Covering exposed hydrocarbon on a protein is awkward when charged groups lie close by, because a binder has to push water off the greasy parts without stranding a charge. That was the problem posed by the HIRAN domain-containing protein from Lentimicrobium saccharophilum, approached here with a 76-residue helical minibinder. Every structure and outcome below was predicted by computer, and no binding was measured.

Target sequence: MNRLEFLKQILAGFGGFWLAGKRAEAKPAEKPEPVSLGIMPVAGYRYYDGKKIENRIKPGDKARLKREPENKYDRDAIAVYIMGHKIGYIPRRHNPVIALMMDQQANVNATIAYVNKEEEEEGRVWVEVSV

Starting binder: MSTADLVRLLIELAERQGGRPEVAQVIVSTAFLIAIGRTDDEEKRERIEDIVEEYIFRGKPPVEALEEILEVVESQ

The predicted pose of the binder on its target:
Amino acid sequence: MNRLEFLKQILAGFGGFWLAGKRAEAKPAEKPEPVSLGIMPVAGYRYYDGKKIENRIKPGDKARLKREPENKYDRDAIAVYIMGHKIGYIPRRHNPVIALMMDQQANVNATIAYVNKEEEEEGRVWVEVSV
Amino acid sequence: MSTADLVRLLIELAERQGGRPEVAQVIVSTAFLIAIGRTDDEEKRERIEDIVEEYIFRGKPPVEALEEILEVVESQ
Repeated sequence: MNRLEFLKQILAGFGGFWLAGKRAEAKPAEKPEPVSLGIMPVAGYRYYDGKKIENRIKPGDKARLKREPENKYDRDAIAVYIMGHKIGYIPRRHNPVIALMMDQQANVNATIAYVNKEEEEEGRVWVEVSV
Repeated sequence: MSTADLVRLLIELAERQGGRPEVAQVIVSTAFLIAIGRTDDEEKRERIEDIVEEYIFRGKPPVEALEEILEVVESQ
């Protein structure tokens, strides 16, 4: 593990086995690369519509992030949608940064990192957020 | 928006967070990732990595780390 990867892992708060087993793959240098802000679990997944479509959710699928500035519990709230279904929220510890980026009109993208079907609570579905 | 502009916004955010360490860690991580990913200068990369190590291992406060990252990003 090189110095950069080590520091990234420490700052992420050590991801699960998925993060430890996933390697950044060499990519063609022909186009600008987005900067990953991390892989995070979709919060509240069990309370929304994700399970209805879970069998169709695959790593690499695009997710849509929607700001909810009117959310009375968290003005930094960011809802996560896939295939037109709300599947949960970005975790609160990540909200201030990602909401700031979205509100400043940075190109914030989200993709499904993996689905852990053995997990029934937090950590069922994970997304990678990049700018 | 420039890398420096983004880091300035992250500094302002860190100052507003009122000492919540889990949020501060995400803020420093974000600044680190953006700065590392957008600089071609090897010496700047090494300096940014040094700053983050000081934050992680030697107790450098998060706002100080962010300000030092900004200085590197703005340096010639």

At the outset, the binder's first and second helices lay against a target helix carrying P96, V97 and L100. Its second and third helices also held the target's N-terminal segment, from R3 to L11. Each design was made from the baseline, the best design up to that point, and compared with it.

With S29A, in the binder's second helix, the modelled interface deteriorated. Alanine still met target L11 as serine had, but binder V26 lost its contacts with target R93 and H94. Removing the hydroxyl may have subtly altered how the helix sat, though the contacts did not show how.

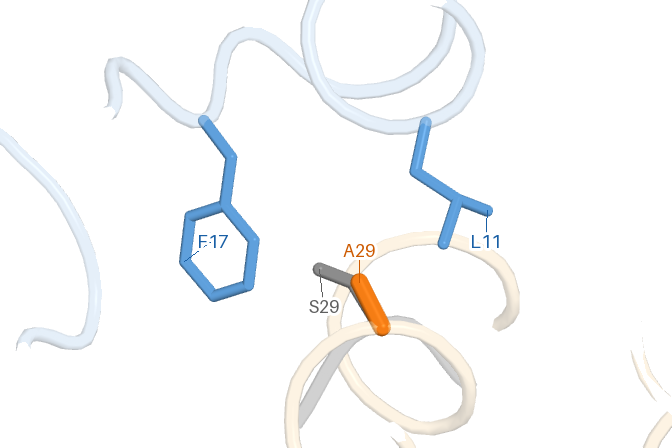
The S29A change beside target L11 and F17, with the old side chain in gray, the new one in orange and target residues in blue. Throughout, dashed lines are the polar contacts of just the one model drawn; the discussion ignores those that don't recur across predictions.

L9F and Q17W in the first helix, together with R38Y in the second, made the modelled interface deteriorate. The binder shifted, with position 9 moving from target Q104 to V97 and position 17 from P96 to V35, while Y38 found no lasting partner. Binder L13 lost target P96, V97 and L100. The new rings probably could not be accommodated in the original arrangement, but no single change could be blamed.

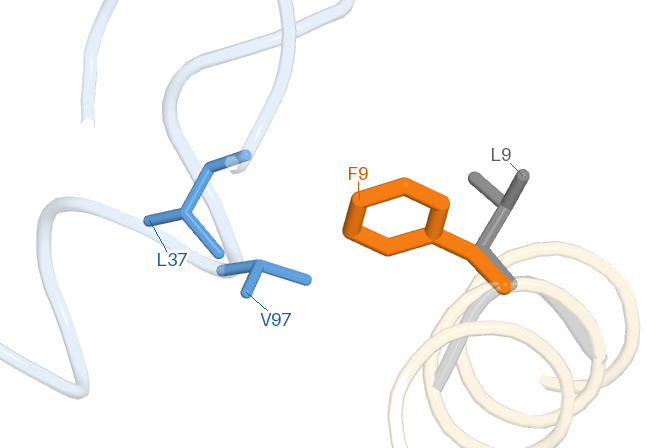
L9F near target L37 and V97, with the old binder superimposed on the new pose.

The modelled interface deteriorated under V26L. This second-helix valine had nestled against target R93, H94 and V97, and with leucine the binder could not be placed reliably. A longer side chain may simply have been too much for a close-fitting spot.

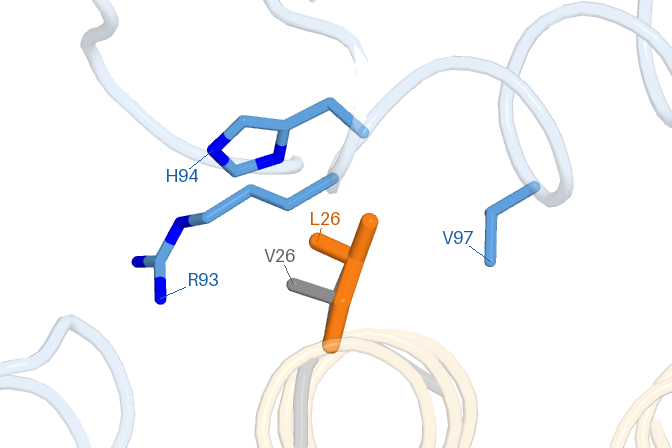
V26L by target R93, H94 and V97, with the variant overlaid on the earlier pose.

L10Y, in the first helix, caused a large deterioration of the modelled interface. Leucine had rested on target V97, whereas the tyrosine design had no dependable placement. I suspect that a rigid ring tipped with a hydroxyl was both too large and too polar for this surface.

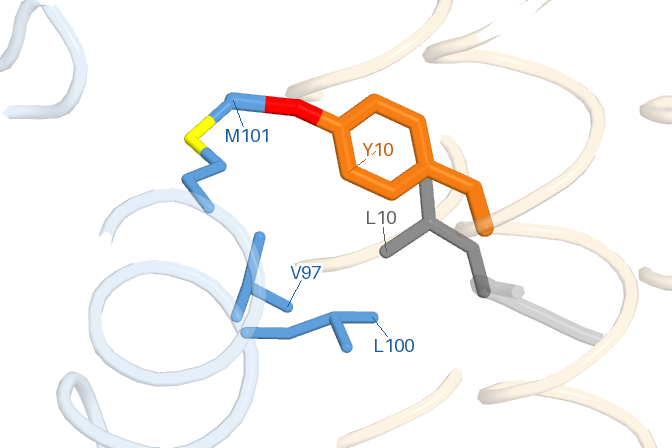
L10Y alongside target V97, L100 and M101.

Combining L9G with the third-helix changes E46S and E49R led the modelled interface to deteriorate. Glycine only grazed target L100 and Q104, where leucine had leaned on Q104. Binder E49 had formed a salt bridge with target R3 and touched L7, but neither R49 nor S46 kept a steady contact, and the pose moved. Lost bulk, a more flexible helix and reversed charge could each have contributed.

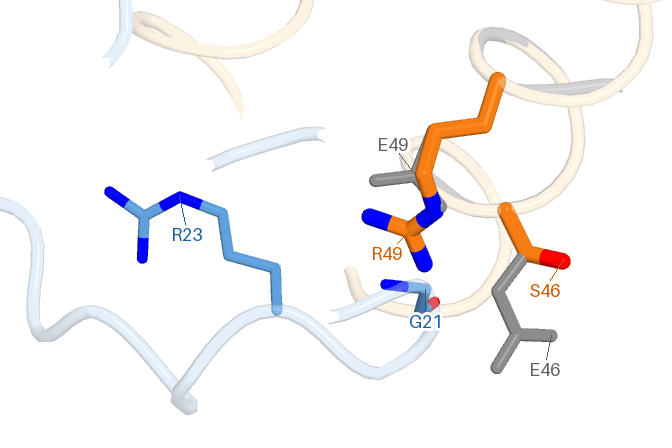
E49R and E46S with target G21 and R23, the old binder overlaid on the new pose.

For I27R, in the second helix, the modelled interface deteriorated. Isoleucine had sat against target V97, which arginine merely brushed. Binder L9 and I34 picked up target L100 and L37 respectively, but binder V23 lost target P96. A charged side chain was presumably a poor replacement for branched hydrocarbon next to a valine.

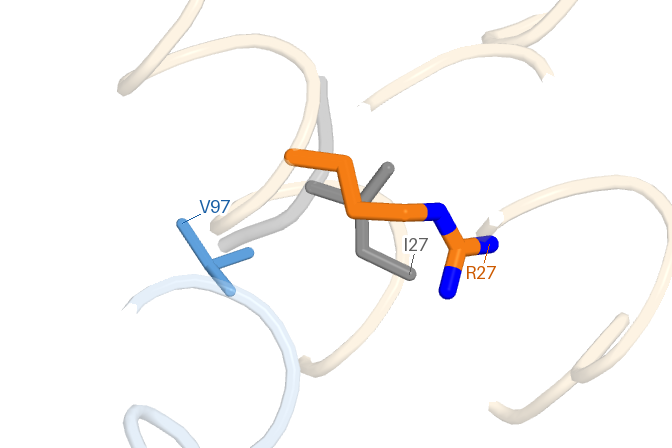
I27R next to target V97.

L33D, further along that helix, made the modelled interface deteriorate sharply. Leucine had lain against target K8 and L37, and with aspartate no trustworthy pose emerged. Although a lysine was nearby, the short carboxylate probably could not replace the cover that leucine gave to target L37.

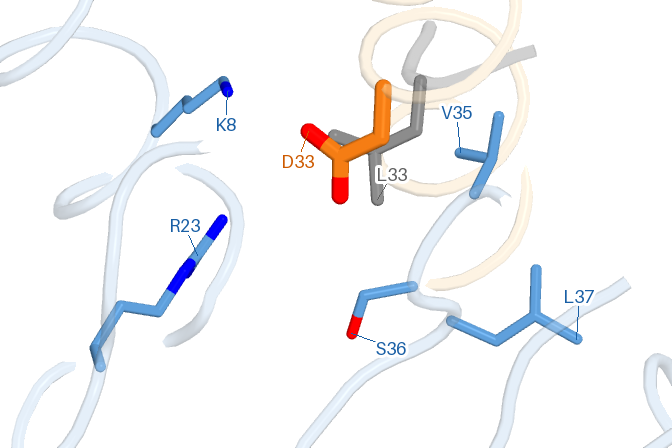
L33D among target K8, R23, V35, S36 and L37.

With Q17R, the modelled interface improved. Glutamine had touched target P96 from the end of the first helix, while arginine reached target D76 and formed a salt bridge. That pairing apparently outweighed the nearby positive charge of target R75 and the loss of the contacts from binder V23 to target P96 and binder V26 to target H94. This design became the baseline.

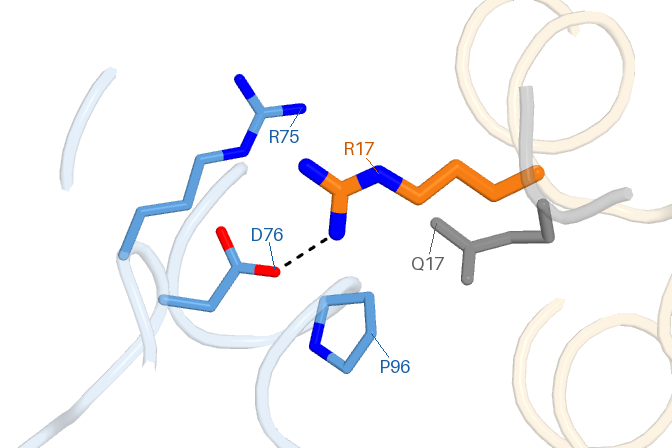
Q17R with target R75, D76 and P96.

When L33K was tried on that baseline, the modelled interface deteriorated. Lysine donated a hydrogen bond to the backbone of target L37 but gave up leucine's side-chain contacts with target K8 and L37. The polar bond seemingly did not pay for the lost packing.

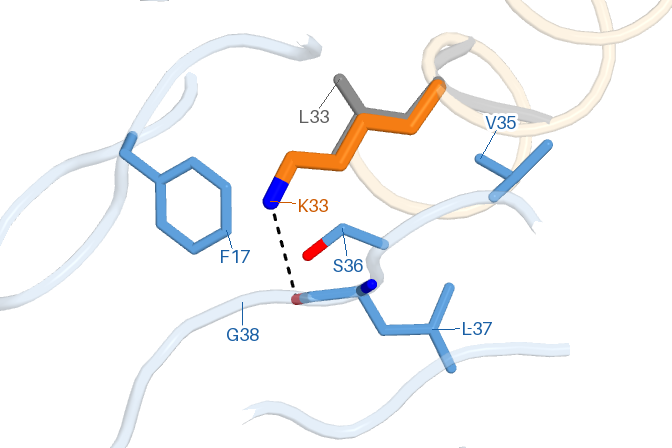
L33K near target V35, S36, L37 and G38, with the old binder superimposed on the new pose.

L33R improved the modelled interface. Arginine preserved leucine's contacts with target K8 and L37 and added a hydrogen bond to the backbone of target S36, despite the like charge on K8. Set beside the aspartate and lysine results, this suggested that charge was acceptable here provided the side chain still covered L37. R33 joined R17 in the baseline.

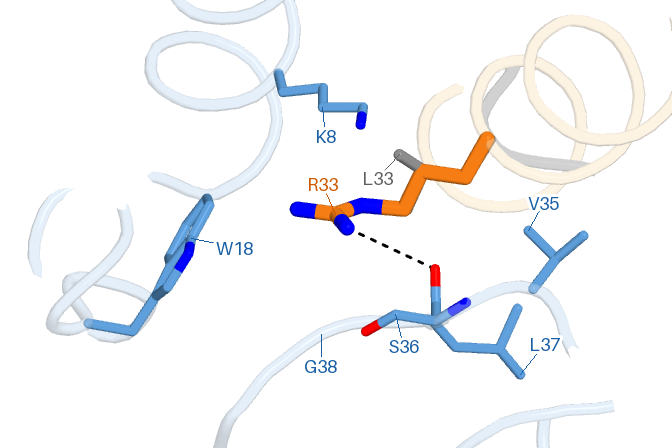
L33R among target K8, V35, S36 and L37.

R17F, with F32H and G37A in the second helix, left the modelled interface essentially unchanged. Phenylalanine kept the contact with target P96 but lost the D76 salt bridge. Histidine only skimmed target L4, L7, K8 and L11, which F32 had covered, while alanine settled against target V35. Binder L6 and V23 gained contacts as L10 and L13 lost some. Gains and losses may have cancelled, and the baseline stayed as it was.

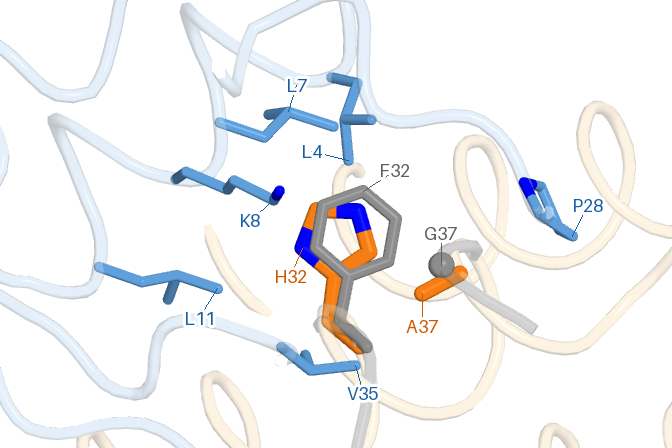
F32H and G37A with target L4, L7, K8, L11 and V35.

The modelled interface deteriorated greatly with M1F at the binder's N-terminus, G37Y in its second helix and I56L in its third. Locally, little looked amiss: F1 met target Q105 and A106, Y37 rested on target V35, and L56 retained target I10 and L11. However, binder Q25, V26 and T30 lost their packing against target L11, V97 and L37 respectively. Added bulk may have levered the second helix away, although the changes were not tested separately.

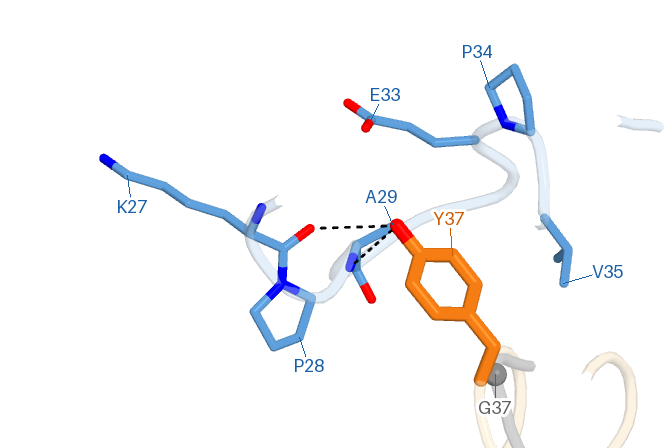
G37Y near target P28, E33, P34 and V35.

L13I, I36L and F57M, one in each helix, together brought a severe deterioration of the modelled interface. Binder L13 had spanned target P96, V97 and L100, while I36 had touched target L4 and F57 target F6. The variant could not be docked with any certainty. All three changes preserved hydrophobicity, so shape probably mattered, though at which position remained unresolved.

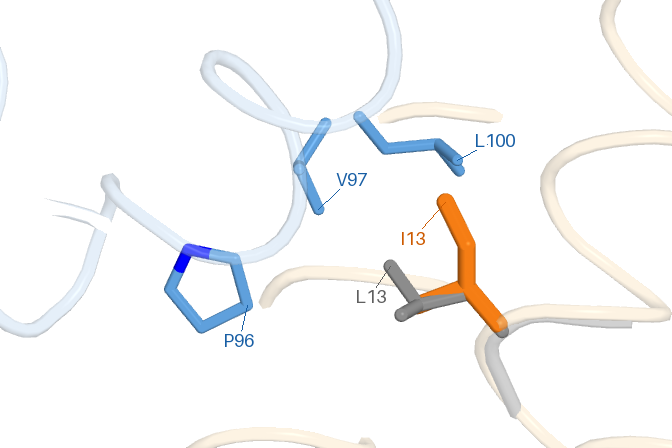
L13I by target P96, V97 and L100, with the variant overlaid on the earlier pose.

E53D, in the third helix, made no appreciable difference to the modelled interface. The shorter aspartate kept the salt bridge with target R3 and let go of target L7, a contact that appeared to be dispensable. The change was not carried forward.

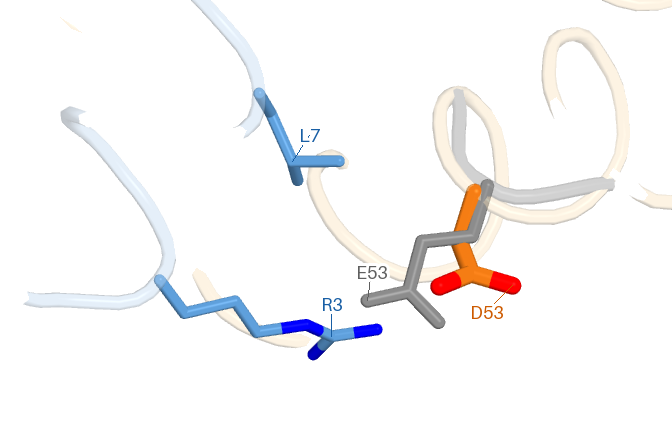
E53D with target R3 and L7.

After Y55N, in the same helix, the modelled interface deteriorated. Tyrosine had lain against target L11, and asparagine made no persistent contact. Binder Q25 also lost its packing against target L11 and its hydrogen bond to the backbone of target I10, so the ring may have helped hold that segment in place.

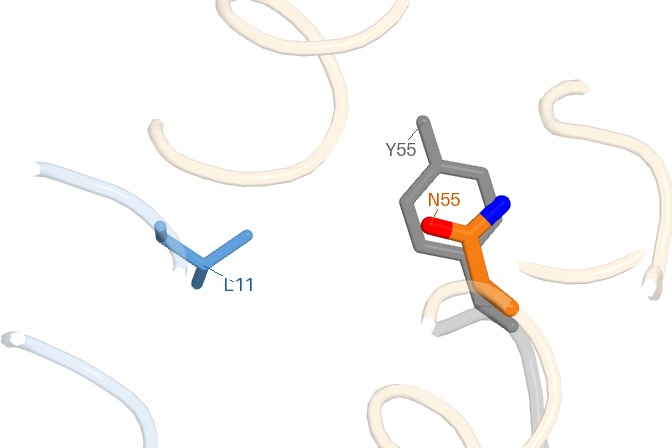
Y55N beside target L11.

The modelled interface improved with T30S, in the middle of the second helix. Threonine had touched target L37 and V97, and serine kept only V97. The contacts did not explain the gain, although removing a methyl group may have eased a tight fit. S30 was added to the baseline.

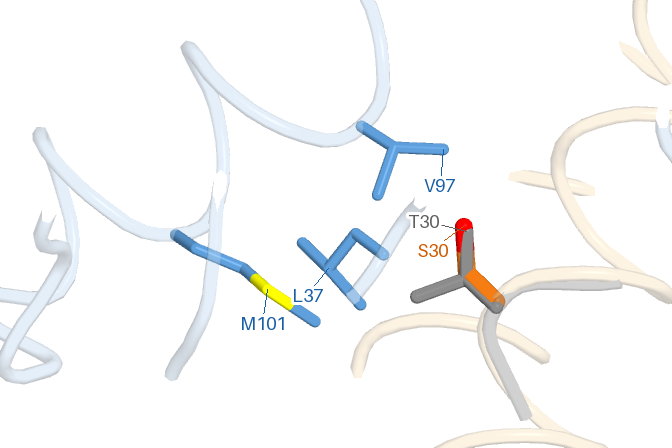
T30S with target L37, V97 and M101.

Reversing a charge with E49K left the modelled interface about level. Lysine still lay along target R3 and L7, and although the salt bridge from position 49 disappeared, binder E46 formed one with R3 instead. That handover probably cushioned the change, which was not retained.

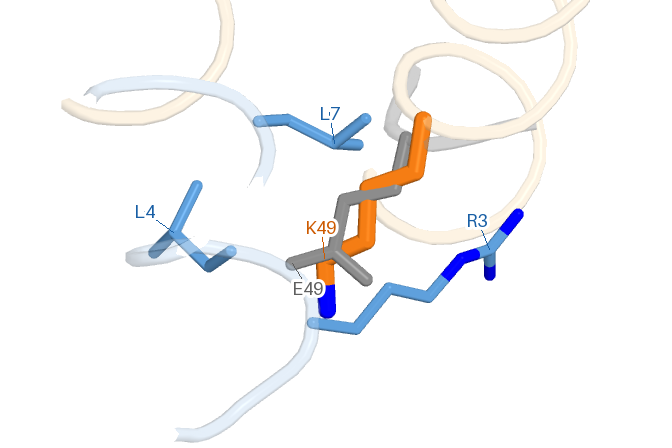
E49K alongside target R3, L4 and L7.

Q25E, S29E and I36V, all in the second helix, jointly improved the modelled interface. Binder E29 formed a salt bridge with target R93, where serine had touched target L11. E25 gave up glutamine's hydrogen bonds to the backbone of target I10 and L11, and V36 no longer reached target L4. The new ion pair is an attractive explanation, but it was never isolated from this release of the target's N-terminal segment. All three changes entered the baseline.

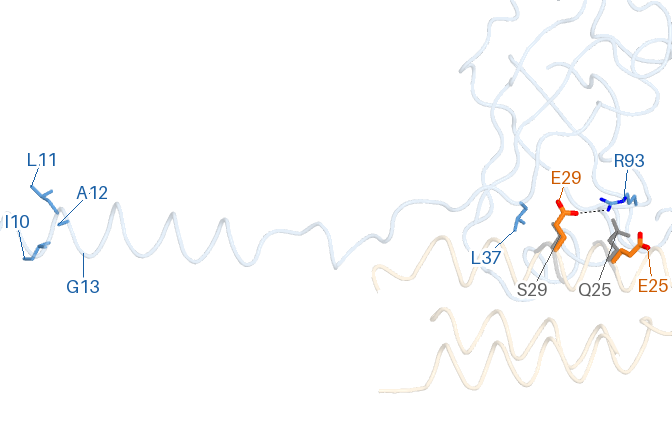
Q25E and S29E with target I10, L11 and R93.

With L9T, R33Y and R38V, the modelled interface deteriorated markedly. Threonine touched target L100 in place of Q104. Y33 contacted target K8, W18 and L37 but lacked the hydrogen bond to the S36 backbone, and V38 lost arginine's hydrogen bond to the backbone of target V131. Binder V26 and I34 also came away from target R93 and V131 respectively. Losing those polar anchors plausibly did the damage, though L9T may have shared in it.

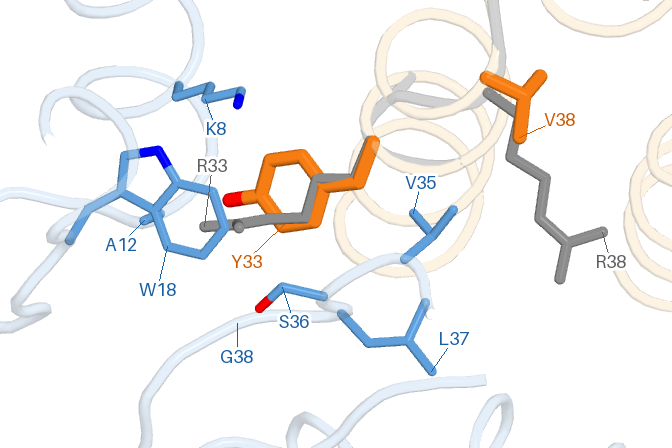
R33Y and R38V near target K8, W18, S36 and L37, with the old binder superimposed on the new pose.

The best design overall therefore carried Q17R, Q25E, S29E, T30S, L33R and I36V. Its modelled interface was greatly improved over the start and was predicted with confidence.

Final binder: MSTADLVRLLIELAERRGGRPEVAEVIVESAFRIAVGRTDDEEKRERIEDIVEEYIFRGKPPVEALEEILEVVESQ

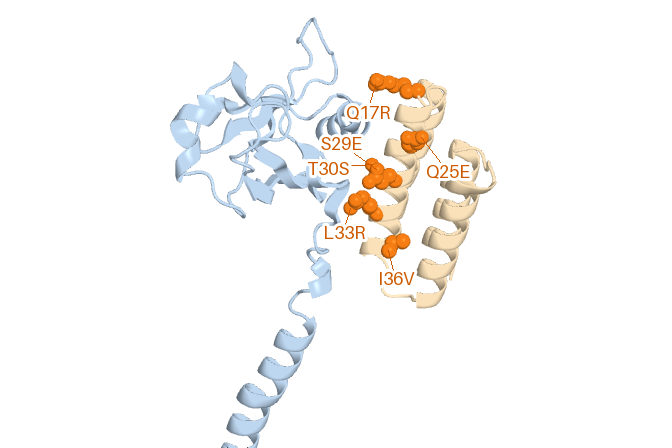
The whole final complex, with the target in pale blue, the binder in pale orange and side chains that differ from the start as orange spheres.

The predictions favored a closely fitted nonpolar centre over target P96, V97, L100 and M101. Binder L10, L13 and V26 supplied it, with a small serine at position 30 beside V97 and with L9 against target Q104 at the edge. A second patch, at target L37 and V131, was covered by binder R33 and I34.

Around that centre, the models preferred long polar side chains with definite partners: arginine at binder position 17 for target D76, and arginines at 33 and 38 for the backbone of target S36 and V131. Glutamate at 29 paired with target R93, though the evidence for positions 29 and 38 came only from combined changes. The target's N-terminal segment was a less certain asset, since Y55 seemed to matter while it was engaged, yet the final interface had no steady contact with it.

The predictions argued against enlarging binder positions 10 and 26, putting arginine at 27, or trading the cover on target L37 for a charge, as aspartate or lysine at 33 appeared to do. They favored medium-sized aliphatic residues at the centre, and charged residues at the rim where these could reach a partner without uncovering the hydrocarbon beneath.